Shaping a nanobody against CobW

How does a binder grip a surface where charged side chains lie among prolines, a valine and the bare backbone of glycines? Burying the greasy parts pays, but each polar group stripped of water needs a new partner. That is the problem our nanobody meets on the cobalamin biosynthesis protein CobW. The structures and outcomes we discuss are computed predictions, plausible but untested by measurement.

The target sequence is: MTTWNLNGMKHHLFFCNGGSCTKKGAEEVVEAMRDEIKLQEADVRIHTTRTRCQGRCEDACVITVYPEGVWYKEVTPEIGRRIVREHLVGGSPVEEHISYTYEDELAARPDTKEGQSKTKRKEAQTK

The starting nanobody, our first baseline, is: QVQLVESGGGMVQPGGSLRLSCAASGFIFRLYDMSWVRRAPGKGPEWVSTISSLSYDISYAESVEGRFTISRDNAKNTLYLQMNSLKPEDTALYYCAKRVVIDGRIYFAYWGQGTQVTVSS

Predicted structure:
């Protein structure tokens, strides 16, 4: 079974399974969240995909949710189950674990780790 | 600080229409499912309608289905309730409510002060 029928999807959940997230228990997060989706009978509404590194390694484990454009940080198996129950089924995001959300563009929440600038180094040196 | 401010209530005759508004601030409005709840005189709160964050899922209490329409404008942080074919039994204080989930249960943890709707001859 390599091709899913995606009709009825309301949320697309992406698990970061890059190196840092794997060391922080990403496989256990995947297992917990998929189990919770099954318990909530929400497999049609919630589609899940494993990715390689999503580029927020200091936030491990990282989970992203679309189309609403929510990036989650420091997700453990239990926080992952909360995201399924509270956000994806219950309509209430787990705000204390959000790192980025969309307005016109993706923007960091307060206290989100800044991360490395993508601006070239010579521009930073002209000071 | 979560703030919800309802407006648009008033007195109307049976069969009339009103449009309620709810201005929201202090939280990321566009990410939350939102509800209208009403409290008739001498009664407890009654759920009226819910709309999901992106408006894909909408539900109504049986008593209002076909007459009321919930909507939202996420760019303006505003929730709406269009009420048509109003009946005397719709007389109530109408609240905009933000849902929260605690221990798997859904609560309406934040409400405004409400806007009064009175339907009488």
């Amino acid at each position: 079974m390599t091709t899913w029928n995606l009709n009825g999807m309301k949320h697309h959940l992406f698990f970061c399974n890059g190196g840092s997230c794997t060391k922080k228990g990403a496989e256990e997060v995947v297992e917990a969240m998929r189990d919770e989706i099954k318990l909530q009978e929400a497999d049609v509404r919630i589609h899940t995909t494993r990715t390689r590194c999503q580029g927020r390694c200091e936030d491990a484990c990282v989970i992203t949710v679309y189309p609403e454009g929510v990036w989650y940080k420091e997700v453990t198996p239990e926080i992952g189950r909360r995201i399924v129950r509270e956000h994806l089924v219950g309509g209430s995001p787990v705000e204390e674990h959000i790192s980025y959300t969309y307005e016109d563009e993706l923007a960091a929440r307060p206290d989100t780790k800044e991360g490395q600038s993508k601006t070239k180094r010579k521009e930073a040196q002209t000071k | 600080q979560v703030q919800l401010v309802e407006s648009g209530g008033g007195m109307v005759q049976p069969g009339g229409s009103l449009r309620l508004s709810c201005a929201a601030s202090g939280f990321i409005f566009r990410l939350y499912d939102m509800s209208w709840v009403r409290r008739a005189p001498g009664k407890g709160p009654e759920w009226v309608s819910t709309i999901s964050s992106l408006s894909y899922d909408i539900s109504y209490a049986e008593s209002v289905e076909g007459r009321f329409t919930i909507s939202r404008d996420n760019a303006k942080n505003t929730l709406y309730l269009q009420m048509n074919s109003l009946k005397p039994e719709d007389t109530a204080l109408y609240y905009c409510a933000k849902r929260v989930v605690i221990d798997g249960r859904i609560y309406f943890a934040y409400w405004g002060q409400g806007t009064q709707v009175t339907v009488s001859s």

We number each chain sequentially, without an antibody scheme. Every mutation is in the binder, and the baseline changes only when a mutant beats it.

We begin with Asp33Ser in CDR1, where the aspartate rests against target Gly91, their backbones hydrogen-bonded. The binder is predicted to bind as before. Serine keeps both contacts, which presumably need no carboxylate, and binder Arg99 adds a hydrogen bond to the backbone of target Gly90.

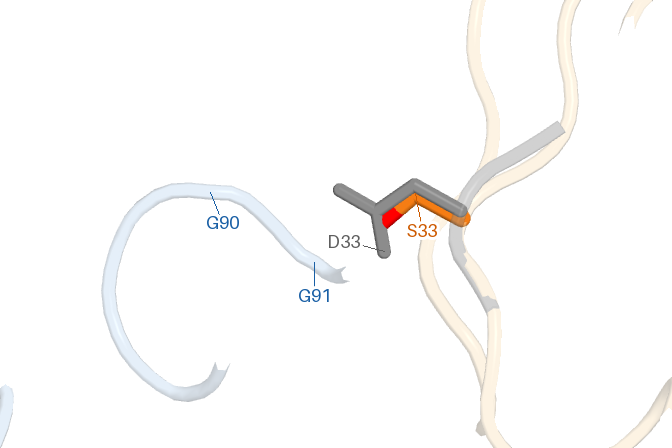
Asp33Ser, with the old side chain gray, the new one orange, and target Gly90 and Gly91 blue. Each close-up shows one of several predicted models, with close polar atoms joined by dashes; only those that persist from model to model count as bonds in the text.

Next comes Arg30Lys/Tyr56Phe/Asp57Ser. Arg30 in CDR1 bonds to target Thr101, Tyr102 and Glu103; in CDR2, Tyr56 grazes target Lys10 and Pro67, while Asp57 forms salt bridges with target Lys10 and Arg45. This mutant should bind about as avidly as the baseline. Lysine keeps only the Tyr102 bond and serine loses both bridges, but phenylalanine settles against Pro67 and bonds through its backbone to Lys10, perhaps compensating.

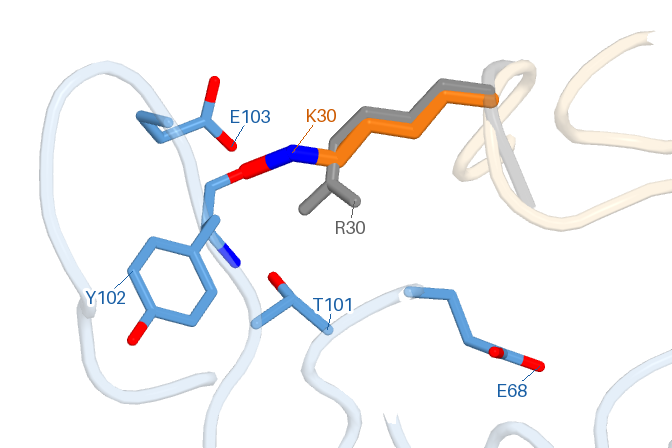
Arg30Lys beside target Glu68, Thr101, Tyr102 and Glu103.

In CDR3, Val100Glu replaces a valine that just brushes target Ser92. As modeled, it appears to leave binding unaffected. Glutamate makes the same glancing contact, so its charge probably stays in water.

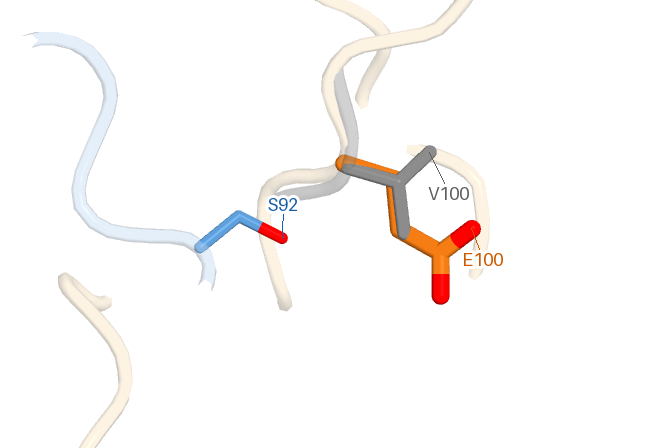
Val100Glu beside target Ser92.

Leu31Lys changes a CDR1 leucine lying against target Val70 and Pro93. The binder is now expected to bind far less readily. No reliable bound arrangement emerges, but the likely cost is putting a charge on a hydrophobic patch.

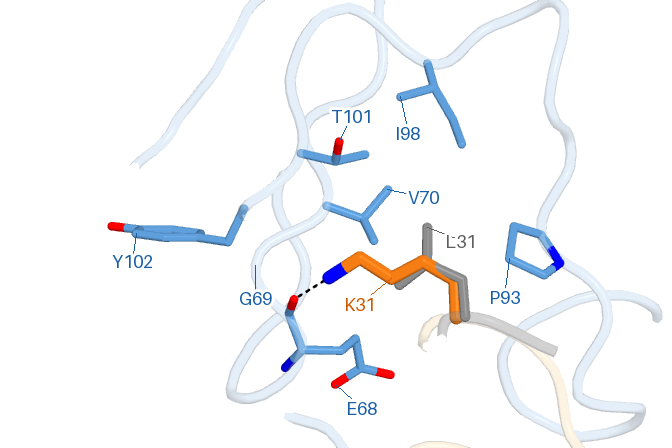
Leu31Lys among target residues including Val70, Pro93 and Thr101.

Now take Asp57Gln, at the aspartate paired with target Lys10 and Arg45. It should bind roughly as well as the baseline. Glutamine still leans on Lys10 without either salt bridge, suggesting those bridges contribute little.

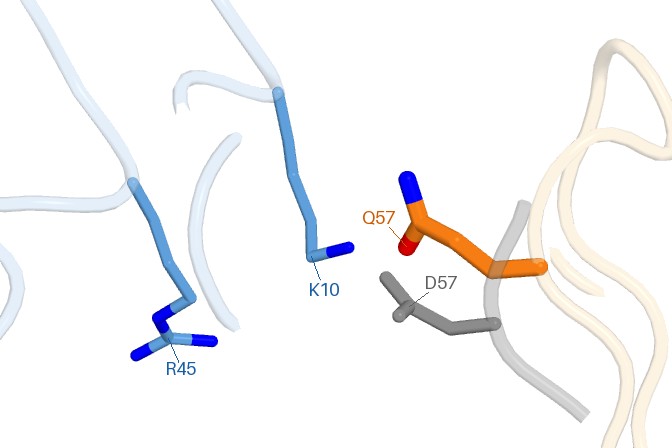
Asp57Gln beside target Lys10 and Arg45.

Arg30Gly/Asp33Lys/Val100Tyr alters the arginine bonded to target Thr101, Tyr102 and Glu103, the aspartate on target Gly91, and the valine near target Ser92. Modeled binding is severely impaired. Without a trustworthy complex we cannot assign blame, though both lost arginine bonds and added bulk are candidates.

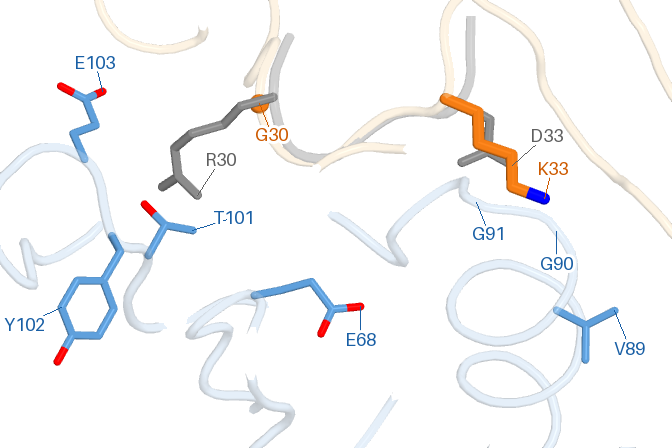
Arg30Gly and Asp33Lys with target residues including Gly91, Thr101 and Glu103.

Ile28His/Leu31His/Asp33Gln lies wholly in CDR1, at residues touching the target's Arg109, its Val70 and Pro93, and its Gly91, respectively. The binder is predicted to bind less readily. Its placement is uncertain; a polar replacement for Leu31 is a reasonable suspect, but is not isolated here.

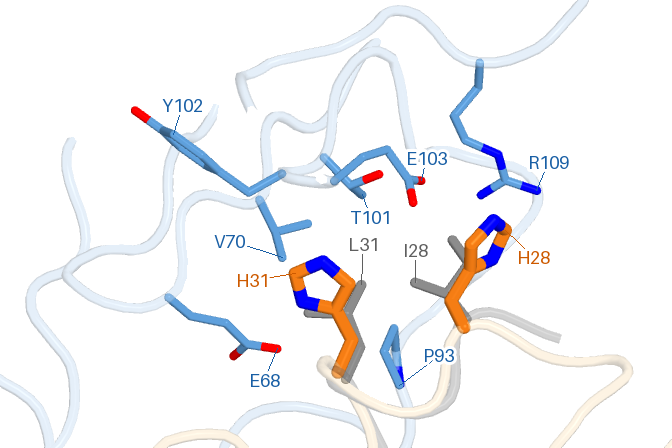
Ile28His and Leu31His with target residues including Val70, Pro93 and Arg109.

Ile28Val/Asp33Asn/Leu54Asn revisits the contacts with target Arg109 and Gly91, and changes a CDR2 leucine resting on target Pro67 and Glu68. It should bind less avidly than the baseline. Asn33 holds its contacts, but Val28 scarcely reaches Arg109 and Asn54 loses steady contact. Reduced packing may be responsible, although polar bonds also rearrange elsewhere.

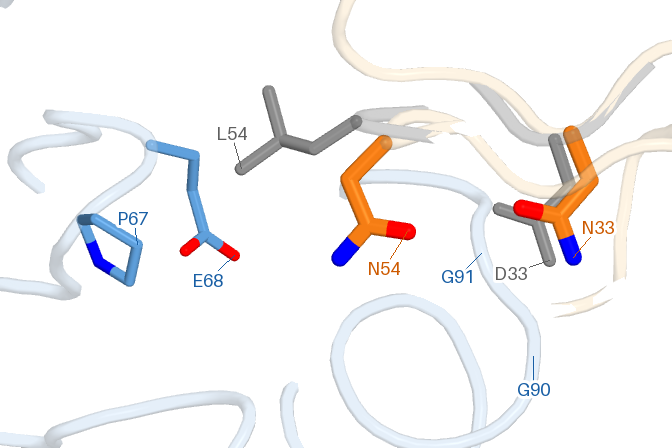
Asp33Asn and Leu54Asn with target Pro67, Glu68, Gly90 and Gly91.

Ile28Leu swaps the isoleucine on target Arg109 for its isomer. In the model this enhances binding, and it becomes our baseline. Leucine touches target Glu95 as well as Arg109, and binder Leu31 now reaches target Thr101, although binder Arg30 loses its salt bridge. Moving the side-chain branch outward probably lets the loop fit more closely.

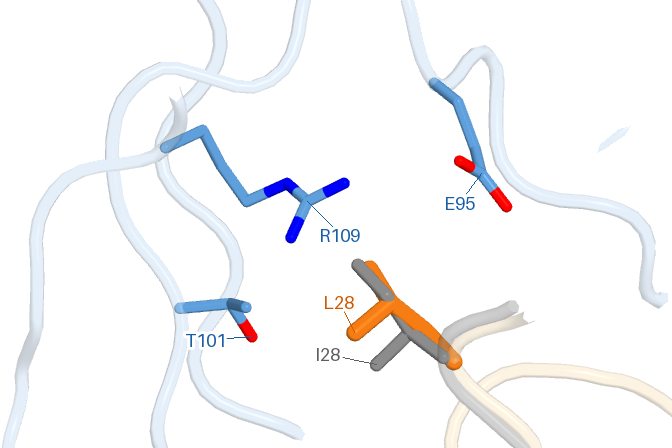
Ile28Leu beside target Glu95, Thr101 and Arg109.

Ile106Val trims a CDR3 residue with no lasting target contact. The binder is expected to bind as before. Valine makes none either, and the loss of the bridge from binder Asp57 to target Arg45 again seems harmless.

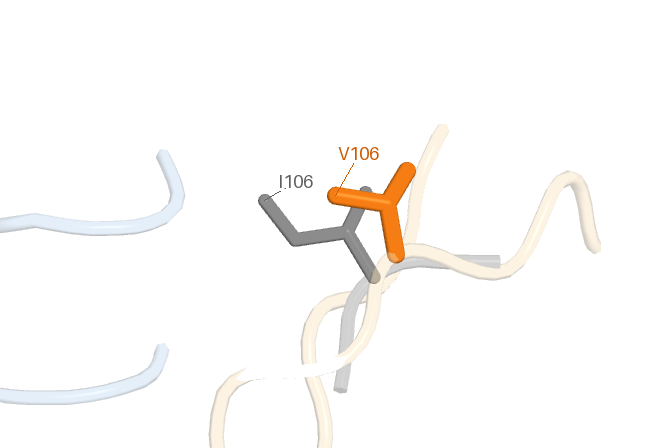
Ile106Val, with no target residue near enough to draw.

Asp103Gly changes another CDR3 residue that stands clear of the target. This mutant should bind about as avidly as the baseline. Glycine also stays clear, so there is presumably little to gain or lose.

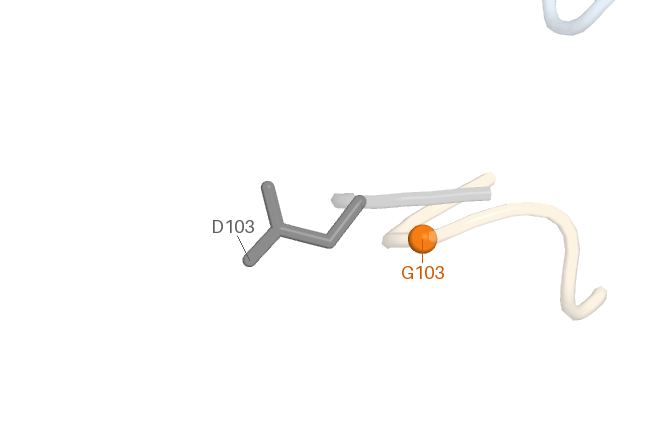
Asp103Gly, with no target residue within drawing range.

Consider Tyr56Met/Arg99Val/Phe108Pro. Tyr56 skims target Lys10 and Pro67; in CDR3, Arg99 bonds through its backbone to target Ser92, and Phe108 has no steady target partner. The combination appears to enhance modeled binding, so we carry all three forward. Methionine lies against Lys10 and adds a backbone hydrogen bond to it, valine only grazes target Gly90 and Ser92, and proline stays apart. Binder Ile106 now meets Gly90. Better CDR2 packing or a reshaped CDR3 could explain the gain, and we cannot separate them.

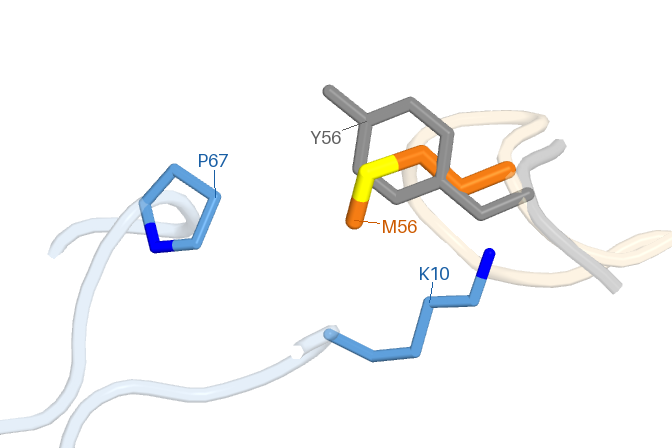
Tyr56Met beside target Lys10 and Pro67.

Val99His replaces that new valine at the edge of target Gly90 and Ser92. The binder is now predicted to bind more readily, giving a new baseline. Histidine hydrogen-bonds to the Gly90 backbone and restores the backbone bond to Ser92. Binder Ile106 gains target Glu86, while binder Val101 leaves Gly90. A compact polar ring plausibly suits this exposed backbone, though fit must matter too, since arginine's similar bond in Asp33Ser brings no net gain.

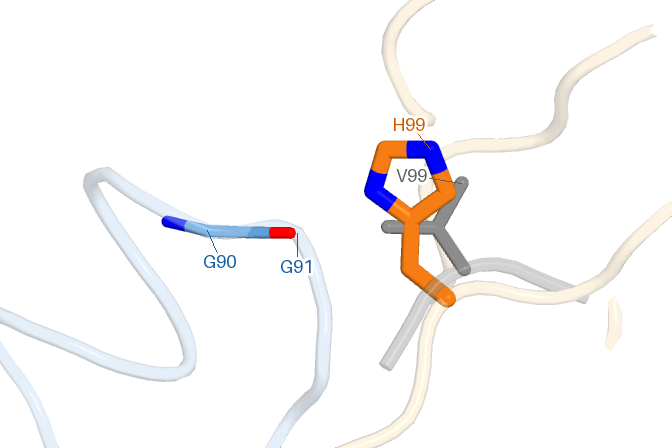
Val99His beside target Gly90 and Gly91.

Asp33Leu returns to the aspartate paired with target Gly91. This mutant should bind less avidly than the baseline. The pairing survives, but binder His99 loses its bond to target Gly90, and binder Ile106 leaves target Glu86. A bulky hydrophobic side chain here may disturb CDR3.

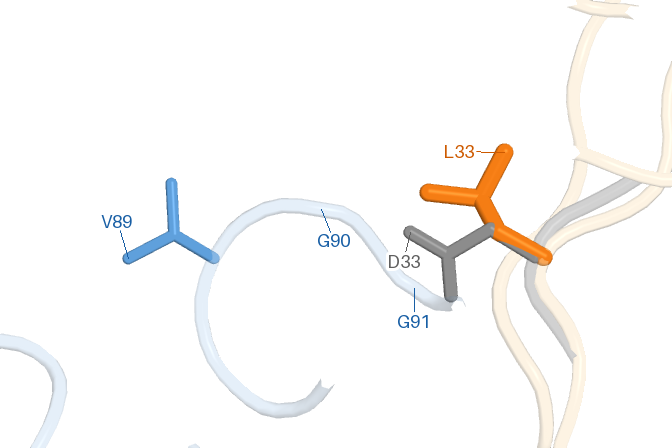
Asp33Leu beside target Val89, Gly90 and Gly91.

Asp57Gln/His99Thr/Ile106Leu changes the aspartate bridging to target Lys10, the histidine bonded to target Gly90 and Ser92, and the isoleucine on target Glu86 and Gly90. Computed binding is greatly impaired. Glutamine drops the salt bridge, threonine the Gly90 bond, and leucine the Glu86 contact, while bonds shift in the other loops. Since Asp57Gln alone is neutral on the starting nanobody, the CDR3 mutations are the likelier causes.

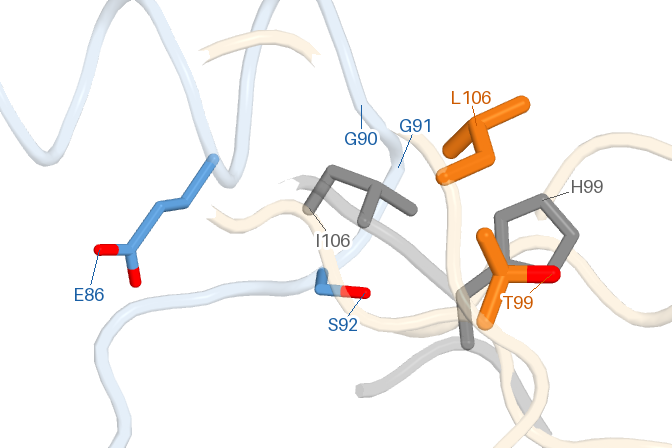
His99Thr and Ile106Leu with target Glu86, Gly90, Gly91 and Ser92.

Our best design therefore carries Ile28Leu/Tyr56Met/Arg99His/Phe108Pro. It is predicted to bind far better than the start, with a confidently modeled interface.

Its sequence is: QVQLVESGGGMVQPGGSLRLSCAASGFLFRLYDMSWVRRAPGKGPEWVSTISSLSMDISYAESVEGRFTISRDNAKNTLYLQMNSLKPEDTALYYCAKHVVIDGRIYPAYWGQGTQVTVSS

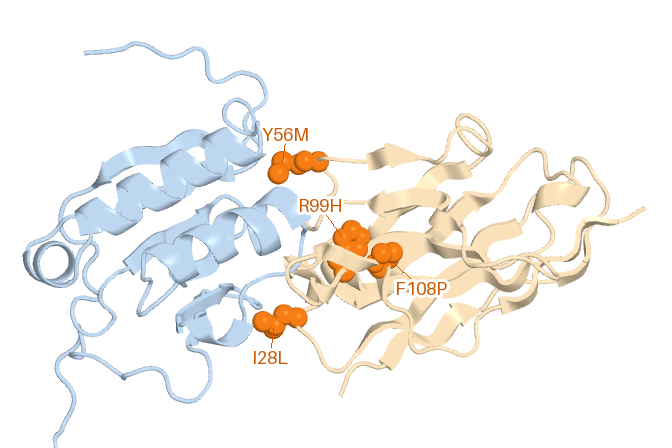
The final complex, with the target pale blue, the binder pale orange, and side chains changed from the start as orange spheres.

So what does CobW want? In CDR1, the predictions favor leucine at 28 against target Glu95 and Arg109, and hydrophobic Leu31 on target Val70, Pro93 and Thr101. Binder Tyr32, never varied, contacts target Ser92, Pro93 and Glu95. Position 33 pairs with target Gly91 through its backbone and accepts small, polar aspartate or serine.

In CDR2 they favor keeping Leu54 on target Pro67 and Glu68, and Met56 on target Lys10, though these, like binder Pro108, are judged only in combinations. In CDR3 they favor His99 bonding to the backbone of target Gly90, with Val101 and Ile106 against target Glu86. The salt bridges from binder positions 30 and 57 look dispensable. What the predictions discourage is a charge like lysine's at 31, greasy bulk at 33, and giving up His99 and Ile106 together.